The site on this target, a DUF2283 domain-containing protein from Bacillus badius, mixes acidic side chains with exposed aromatic and aliphatic ones. An antibody has to cover the greasy patches while leaving the neighbouring carboxylates with water or a polar partner. All structures and outcomes here come from a predictive model, and none has been tested experimentally.

Target sequence: MKKTSQITYDSFAEMGYFYLLSPLADDILSTEELDHNDEIMLDIGRQVPIIGIEFEGETAKKIAPFSGKNKIFKEIVLNSGETIFSFRLSDLPSKQSVKHKNIDSVVFHFADNNYQEFSGIDIIDIKLYLKEYLIQQNNDNTYI

Starting antibody Fv: VH: QVQLQQSGPELEKPGASVKISCKASGYTSRSYYMNWVKQSHGKSLEWIGLIAESNGKTSYNQKFRGKATLTVDKSSSTAYMDLLSLTSEDSAVYFCARSDMFDHIYVYWGSGTPVTVSS VL: DIELTQSPAIMSASPGEKVTMTCSASSSSSYLHWYQQKSGTSPKRWIYDISGRFSGVPGRFSGSGSGNSYSLTISSVEAEDDATYYCQQFSPPHSTFGSGTKVEIK

Here is the predicted structure of the unmutated complex.
Amino acid sequence: MKKTSQITYDSFAEMGYFYLLSPLADDILSTEELDHNDEIMLDIGRQVPIIGIEFEGETAKKIAPFSGKNKIFKEIVLNSGETIFSFRLSDLPSKQSVKHKNIDSVVFHFADNNYQEFSGIDIIDIKLYLKEYLIQQNNDNTYI
Amino acid sequence: QVQLQQSGPELEKPGASVKISCKASGYTSRSYYMNWVKQSHGKSLEWIGLIAESNGKTSYNQKFRGKATLTVDKSSSTAYMDLLSLTSEDSAVYFCARSDMFDHIYVYWGSGTPVTVSS
Amino acid sequence: DIELTQSPAIMSASPGEKVTMTCSASSSSSYLHWYQQKSGTSPKRWIYDISGRFSGVPGRFSGSGSGNSYSLTISSVEAEDDATYYCQQFSPPHSTFGSGTKVEIK
Repeated sequence: MKKTSQITYDSFAEMGYFYLLSPLADDILSTEELDHNDEIMLDIGRQVPIIGIEFEGETAKKIAPFSGKNKIFKEIVLNSGETIFSFRLSDLPSKQSVKHKNIDSVVFHFADNNYQEFSGIDIIDIKLYLKEYLIQQNNDNTYI
Repeated sequence: QVQLQQSGPELEKPGASVKISCKASGYTSRSYYMNWVKQSHGKSLEWIGLIAESNGKTSYNQKFRGKATLTVDKSSSTAYMDLLSLTSEDSAVYFCARSDMFDHIYVYWGSGTPVTVSS
Repeated sequence: DIELTQSPAIMSASPGEKVTMTCSASSSSSYLHWYQQKSGTSPKRWIYDISGRFSGVPGRFSGSGSGNSYSLTISSVEAEDDATYYCQQFSPPHSTFGSGTKVEIK
């Protein structure tokens, strides 16, 4: 059975998509633009705050090389001792970040001061999301 | 929750044109295709074509090139299909159906618009 | 375009019987789905990705297949299963429907 990849790019529609939850696992309640960058749209869920992210324009082109990839988040322990799930497009440091005004659990990072160079996503409230969907597990490599 | 509301039945004469609408409600995602499907009485489904709401790009079944024209109005979340130069062979029920751009499943279907072309 | 051939075109079954219908593609496709259509209504989403059931689809429905050959099985038909079943494929940017299998329940 073929599964939809976590990251997809449709070159005909010129749209990128980034699932934070397996497709069909939750209902989309609304779709909202991210503050500061109208090429990023948030699919708001019933059970999780953000089901997935729609990308347009130049930002979608940045996602396109990642089309077909799965389990690309990394588990990171912050200095505070908190654990987050983190994804980055590149090694460039984050210069700006933004979140939806009513959603504290997911943070969007940019490598520039004008919110144009999307560079990554942090999931702060990891209890709302499934680790086995987002992160490559040792068991996934079929060890003995 | 997502509903596709199609315009009402059409009765036309040969040679006329008709414009069918399909309005989406529920949410405003841009990562979908609107598909159009023909079903003549007693016959199977025929895919006519699709349009990407995001950029207006279209793809047509070759049988329907020159017959059907697909457009979208993003501001009203409404897709349209124009059928040109109607003949009796165009008499059918026409469905709009929305597919996502990843699995291409027709998750939501309109109720259908009957088109009758009199002889 | 990929052609989808469904067989049989029409079949009859009594309640409780097992029913299997097939969908053969002219070439390999990555996306194959099934829809149910009752007389006078719009098609409804039924089976996705060969074998996935949408919410509300009875467990007696199962899809299978690989390569160019697919099937839809109803393990024990019920009166409400009286409908036409269509397979559908997508090979970007074109879609194709099969000719349909009409299941009549006696």

HC and LC mark the antibody's heavy and light chains, and residues without either label belong to the target. Numbering runs sequentially along each chain. The starting design serves as the initial lead.

The first variant is LC Pro92Asn, in CDR-L3, where the proline has no stable contact with the target. Predicted binding is essentially unchanged. The asparagine only grazes Asp10 and Phe12, probably too lightly to matter, and the proline stays.

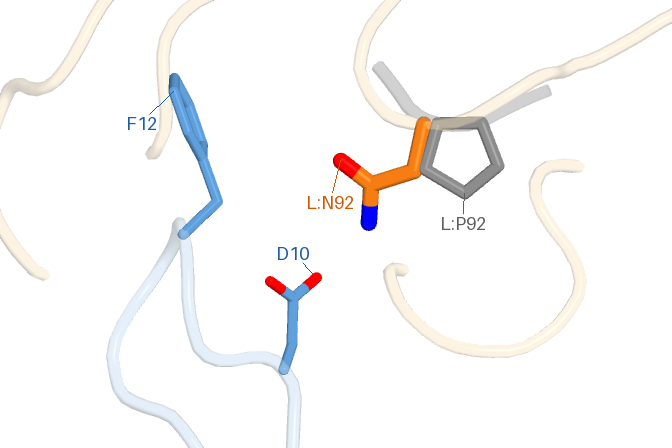
LC Pro92Asn near Asp10 and Phe12, with the old side chain in gray, the new one in orange and target residues in blue. Each close-up shows one of several predicted models, with close polar atoms joined by dashes; the text counts only contacts that most of the models share.

Next come HC Ser31Ala, HC Lys57Arg and LC Tyr31Trp. The CDR-H1 serine hydrogen-bonds to Glu54, the CDR-H2 lysine lies on Phe12 and forms a salt bridge with Glu14, and the CDR-L1 tyrosine brushes Lys2. The combination is predicted to boost binding and becomes the current lead. The alanine still rests against Glu54, the arginine keeps Phe12 without the salt bridge, and the tryptophan skims Lys3 and Thr4. These contacts do not explain the gain, though they suggest that the lost polar bonds are dispensable.

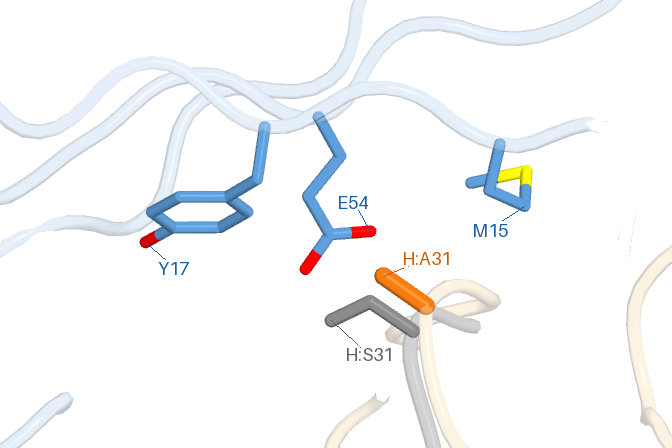
HC Ser31Ala with Met15, Tyr17 and Glu54.

Another variant joins HC Ser29Leu and HC Arg30Asn with LC Asp49Glu in CDR-L2. The serine touches Thr31 and hydrogen-bonds to Glu54, the arginine pairs with Glu33 and Glu56, and the aspartate sits against Lys2. Together the replacements are predicted to diminish binding. The leucine finds no steady partner, the asparagine bonds only to Glu54, and the glutamate scarcely reaches Lys3. Removing a hydroxyl and a positive charge from this acidic patch plausibly costs more than new contacts elsewhere repay.

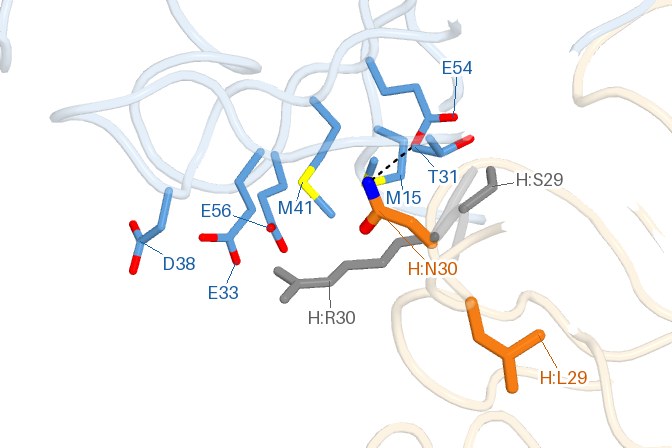
HC Arg30Asn and HC Ser29Leu, with Thr31, Glu33, Glu54 and Glu56.

HC Ser29Thr, HC Ala52Arg and LC Phe54Ile alter the same serine, a CDR-H2 alanine nestled against Ala13, and a CDR-L2 phenylalanine at the fringe of Leu24. This set is predicted to diminish binding sharply. The model cannot place the antibody with confidence, so the new contacts are unknown. Arginine may be too large for the alanine's space, but the other replacements could also be responsible.

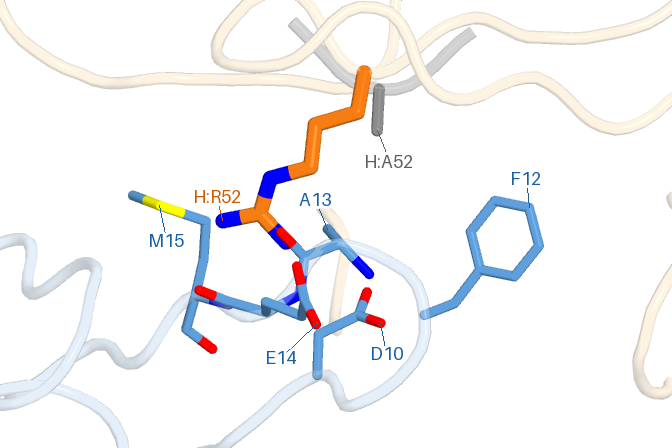
HC Ala52Arg laid onto the current lead's pose, beside Phe12, Ala13 and Glu14.

HC Ser29Asp is tried with HC Tyr27Leu and HC Arg57His. Alongside the serine's bond to Glu54, the tyrosine covers Ile28, Ser30 and Thr31, while the arginine rests on Phe12. The predicted effect is to diminish binding. Although the histidine keeps Phe12 and bonds to its backbone, the leucine loses the tyrosine's contacts and the aspartate brings a negative charge close to Glu54. Lost packing and repulsion are both likely contributors.

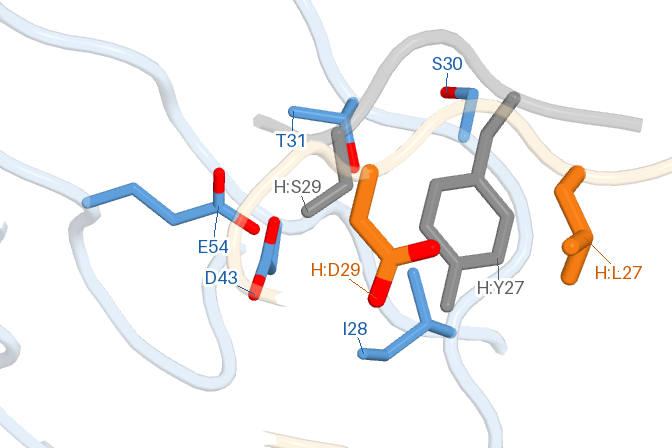
HC Ser29Asp and HC Tyr27Leu, with Ile28, Ser30, Thr31 and Glu54.

The following variant carries HC Thr28Tyr, HC Arg30Gln and HC Thr58Asn. HC Thr28 hydrogen-bonds to the backbone of Thr31, the arginine bridges to Glu33 and Glu56, and HC Thr58 lies at the edge of Phe12. These changes are predicted to diminish binding. The tyrosine merely brushes Thr31, and the asparagine remains peripheral. Glutamine touches Met15 and keeps the main-chain bond to Glu54 but cannot form salt bridges, which again suggests that charge matters here.

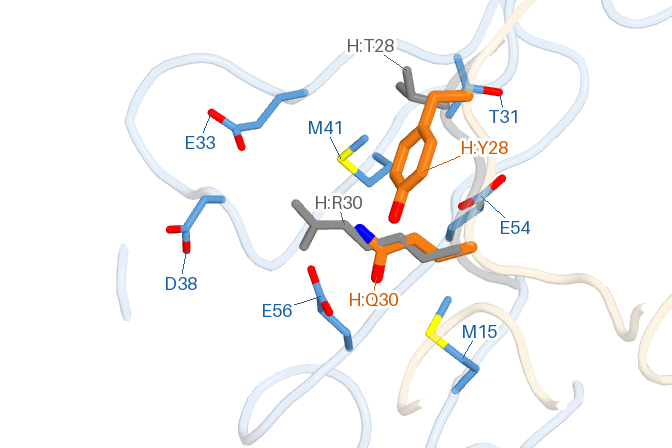
HC Arg30Gln and HC Thr28Tyr, with Met15, Thr31, Glu33, Glu54 and Glu56.

HC Met101Val shortens a CDR-H3 side chain that leans on Met15. Predicted binding holds about level, and the methionine is retained. Valine contacts Asp10 instead, while CDR-H2 gains packing against Phe12, so the losses and gains may cancel.

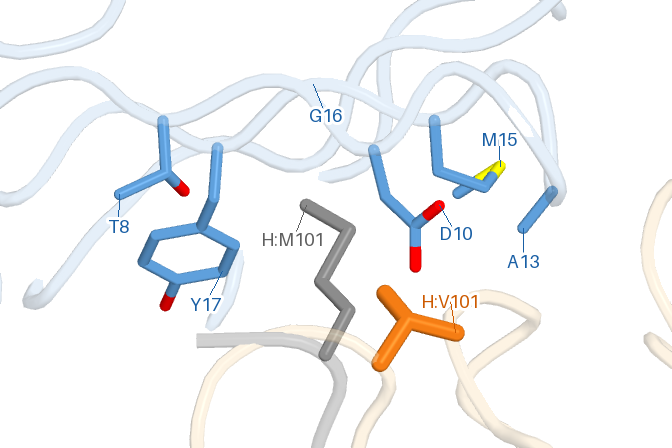
HC Met101Val with Asp10, Ala13, Met15 and Tyr17.

HC Asn55Tyr, LC Trp31Gln and LC Pro93Trp arrive together. The CDR-H2 asparagine hydrogen-bonds to Glu14 and to the backbone of Phe12 and Ala13, the tryptophan skims Lys3 and Thr4, and the CDR-L3 proline touches Phe12. The variant is predicted to diminish binding severely, and no reliable pose emerges. Tyrosine is unlikely to reproduce the compact amide's bonding pattern, although the bulky new tryptophan could also interfere.

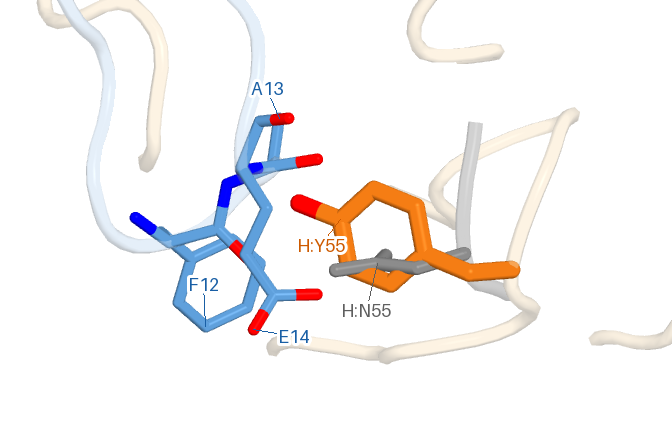
HC Asn55Tyr laid onto the current lead's pose, beside Phe12, Ala13 and Glu14.

Next are HC Tyr33Glu, HC Leu50His and LC Phe54Tyr. The tyrosine hydrogen-bonds to Asp10 and packs against Asp10, Phe12 and Ala13, whereas the leucine and phenylalanine only graze Phe12 and Leu24, respectively. The trio is predicted to diminish binding greatly. The histidine and new tyrosine settle more firmly on those partners, but the glutamate faces Asp10 with a like charge. Trading a well-packed hydrogen-bond donor for a repulsive group is the likeliest cause.

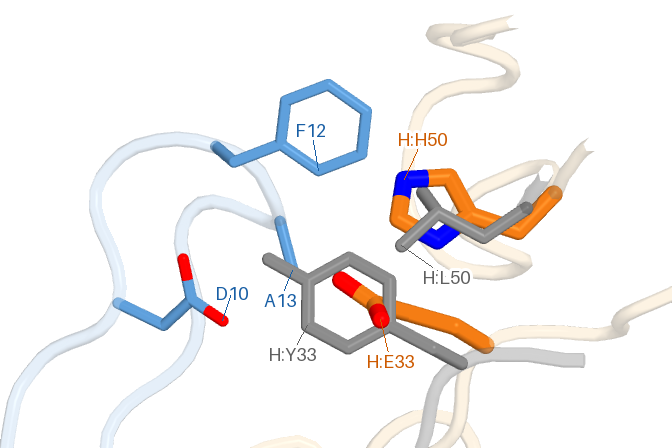
HC Tyr33Glu and HC Leu50His, with Asp10, Phe12 and Ala13.

HC Asp103Tyr changes a CDR-H3 residue that makes only glancing contact with Thr4 and Leu24. On its own it is predicted to boost binding, and it enters the current lead. The ring lies against Pro23 and Leu24, a nonpolar surface that probably suits it better than a carboxylate, which is costly to strip of water. Contacts also shift elsewhere, with HC Ala31 reaching Tyr17 and LC Pro93 leaving Phe12.

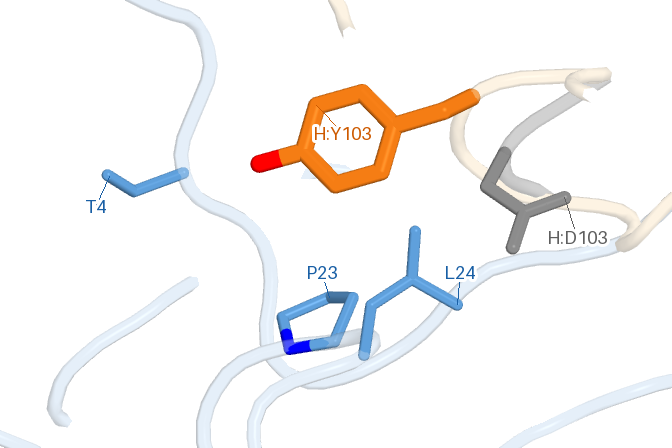
HC Asp103Tyr with Thr4, Pro23 and Leu24.

HC Asn55Pro is combined with LC Asp49Ile and LC Ser51Asp. The asparagine holds the loop from Phe12 to Glu14, while neither CDR-L2 residue has a steady contact in the current lead. This variant is predicted to diminish binding. The isoleucine reaches Thr4 and the new aspartate finds no partner. Proline keeps contact with Ala13 but cannot donate hydrogen bonds, and HC Ser54 also loses its bond to Ala13, so a loosened hold on this loop is the probable reason.

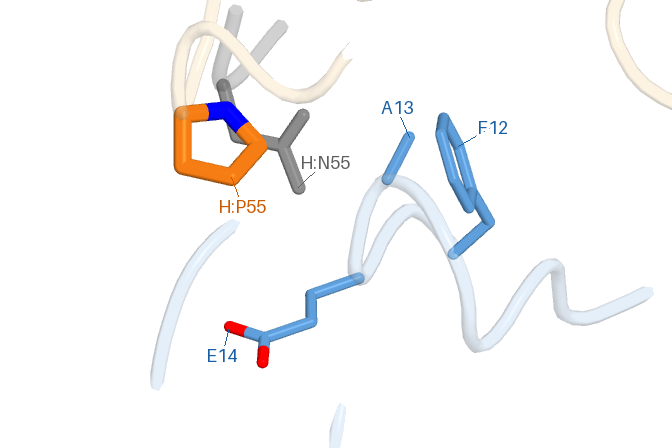
HC Asn55Pro with Phe12, Ala13 and Glu14.

Another set comprises HC Thr58Ser, HC Ile105Val and LC Pro93Tyr. The threonine brushes Phe12, the CDR-H3 isoleucine brushes Leu24, and the proline now lacks a stable contact. Predicted to boost binding, the variant takes over as the current lead. Serine and valine stay marginal, while the tyrosine packs against Asp10 and Phe12 and hydrogen-bonds to Asp10. It is the likeliest contributor, though it is not tested alone. Its hydroxyl and smaller ring may distinguish it from the tryptophan tried here earlier.

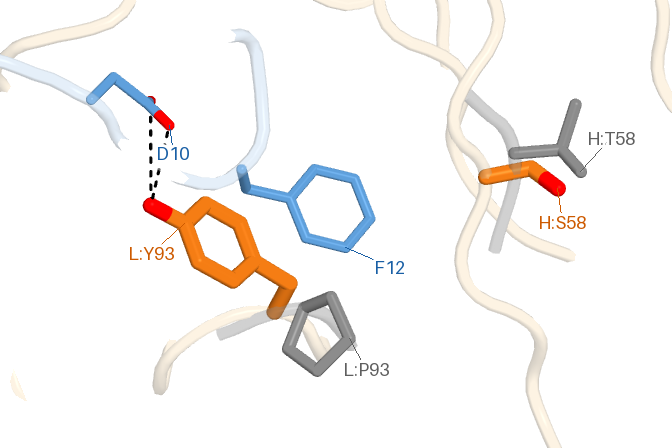
LC Pro93Tyr and HC Thr58Ser, with Asp10 and Phe12.

HC Asp100Trp and HC Val107Tyr in CDR-H3 accompany the framework replacement LC Tyr48Met. All the original residues touch Leu24, the valine only lightly. The changes are predicted to diminish binding despite fresh contacts: tryptophan meets Ile28, the new tyrosine bonds to Asp27 and the backbone of Asp26, and methionine lies on Pro23 and Leu24. Meanwhile HC Tyr27 loses Ile28, HC Phe102 loses Pro23 and HC Tyr103 loses Leu24. The added bulk may displace packing that was worth more.

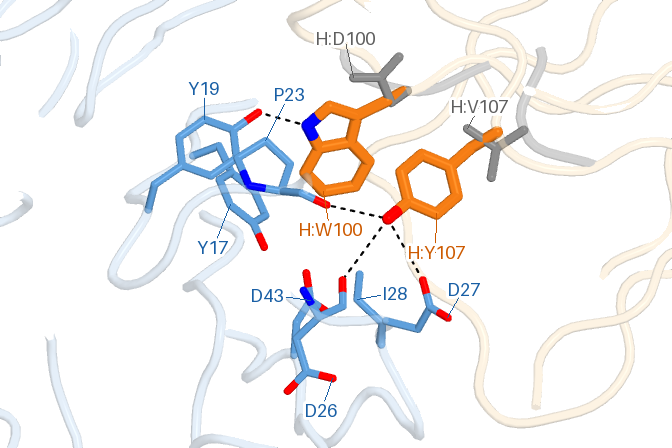
HC Val107Tyr and HC Asp100Trp, with Pro23, Asp26, Asp27 and Ile28.

HC Ser58Ala is tried with HC Met101Val and HC Tyr103Asp. The serine borders Phe12, the methionine now spans Asp10, Ala13 and Met15, and the tyrosine covers Pro23 and Leu24. The result is predicted to diminish binding substantially. Alanine and valine make only faint contacts, and aspartate has no steady partner. Since valine was neutral earlier, losing the ring probably matters most, though the methionine may count for more in this lead.

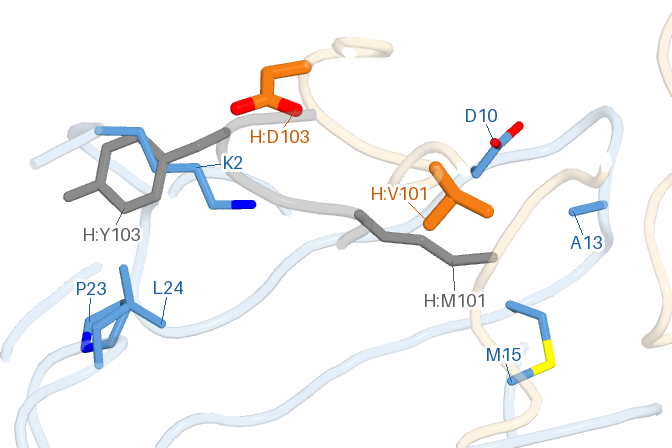
HC Met101Val and HC Tyr103Asp, with Asp10, Ala13, Met15, Pro23 and Leu24.

The best design overall carries HC Ser31Ala, Lys57Arg, Thr58Ser, Asp103Tyr and Ile105Val, together with LC Tyr31Trp and Pro93Tyr. Its interface is modelled with confidence, and it is predicted to bind far better than the start.

Final sequence: VH: QVQLQQSGPELEKPGASVKISCKASGYTSRAYYMNWVKQSHGKSLEWIGLIAESNGRSSYNQKFRGKATLTVDKSSSTAYMDLLSLTSEDSAVYFCARSDMFYHVYVYWGSGTPVTVSS VL: DIELTQSPAIMSASPGEKVTMTCSASSSSSWLHWYQQKSGTSPKRWIYDISGRFSGVPGRFSGSGSGNSYSLTISSVEAEDDATYYCQQFSPYHSTFGSGTKVEIK

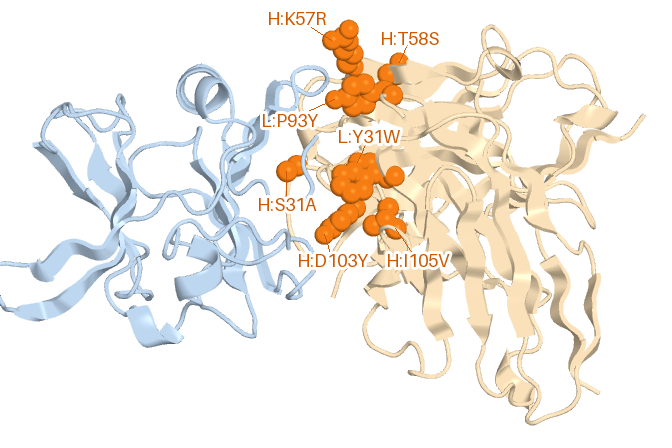
The whole final complex, with the target in pale blue, the antibody in pale orange and side chains that differ from the start as orange spheres.

The predictions favor tyrosines at HC 33 and LC 93, where rings cover Phe12 and hydroxyls satisfy Asp10. They favor an aromatic ring at HC 103 over Pro23 and Leu24, the only gain traced to a single replacement. Beside it, HC Phe102 packs broadly, including against Thr8 and Tyr19, but is never varied.

The loop from Phe12 to Glu14 appears to want compact partners: HC Ala52 for packing, and HC Ser54 and Asn55 for backbone hydrogen bonds. Along CDR-H1, the predictions favor keeping HC Tyr27 against Ile28, the hydroxyls of HC Thr28 and Ser29 toward Thr31 and Glu54, and the positive charge of HC Arg30 near Glu56. These preferences rest mostly on grouped replacements.

The predictions argue against carboxylates facing Asp10, Glu54 or the Pro23 and Leu24 patch, against bulk at HC 52 and HC 55, and against enlarging CDR-H3 residues at the expense of packing that is already in place.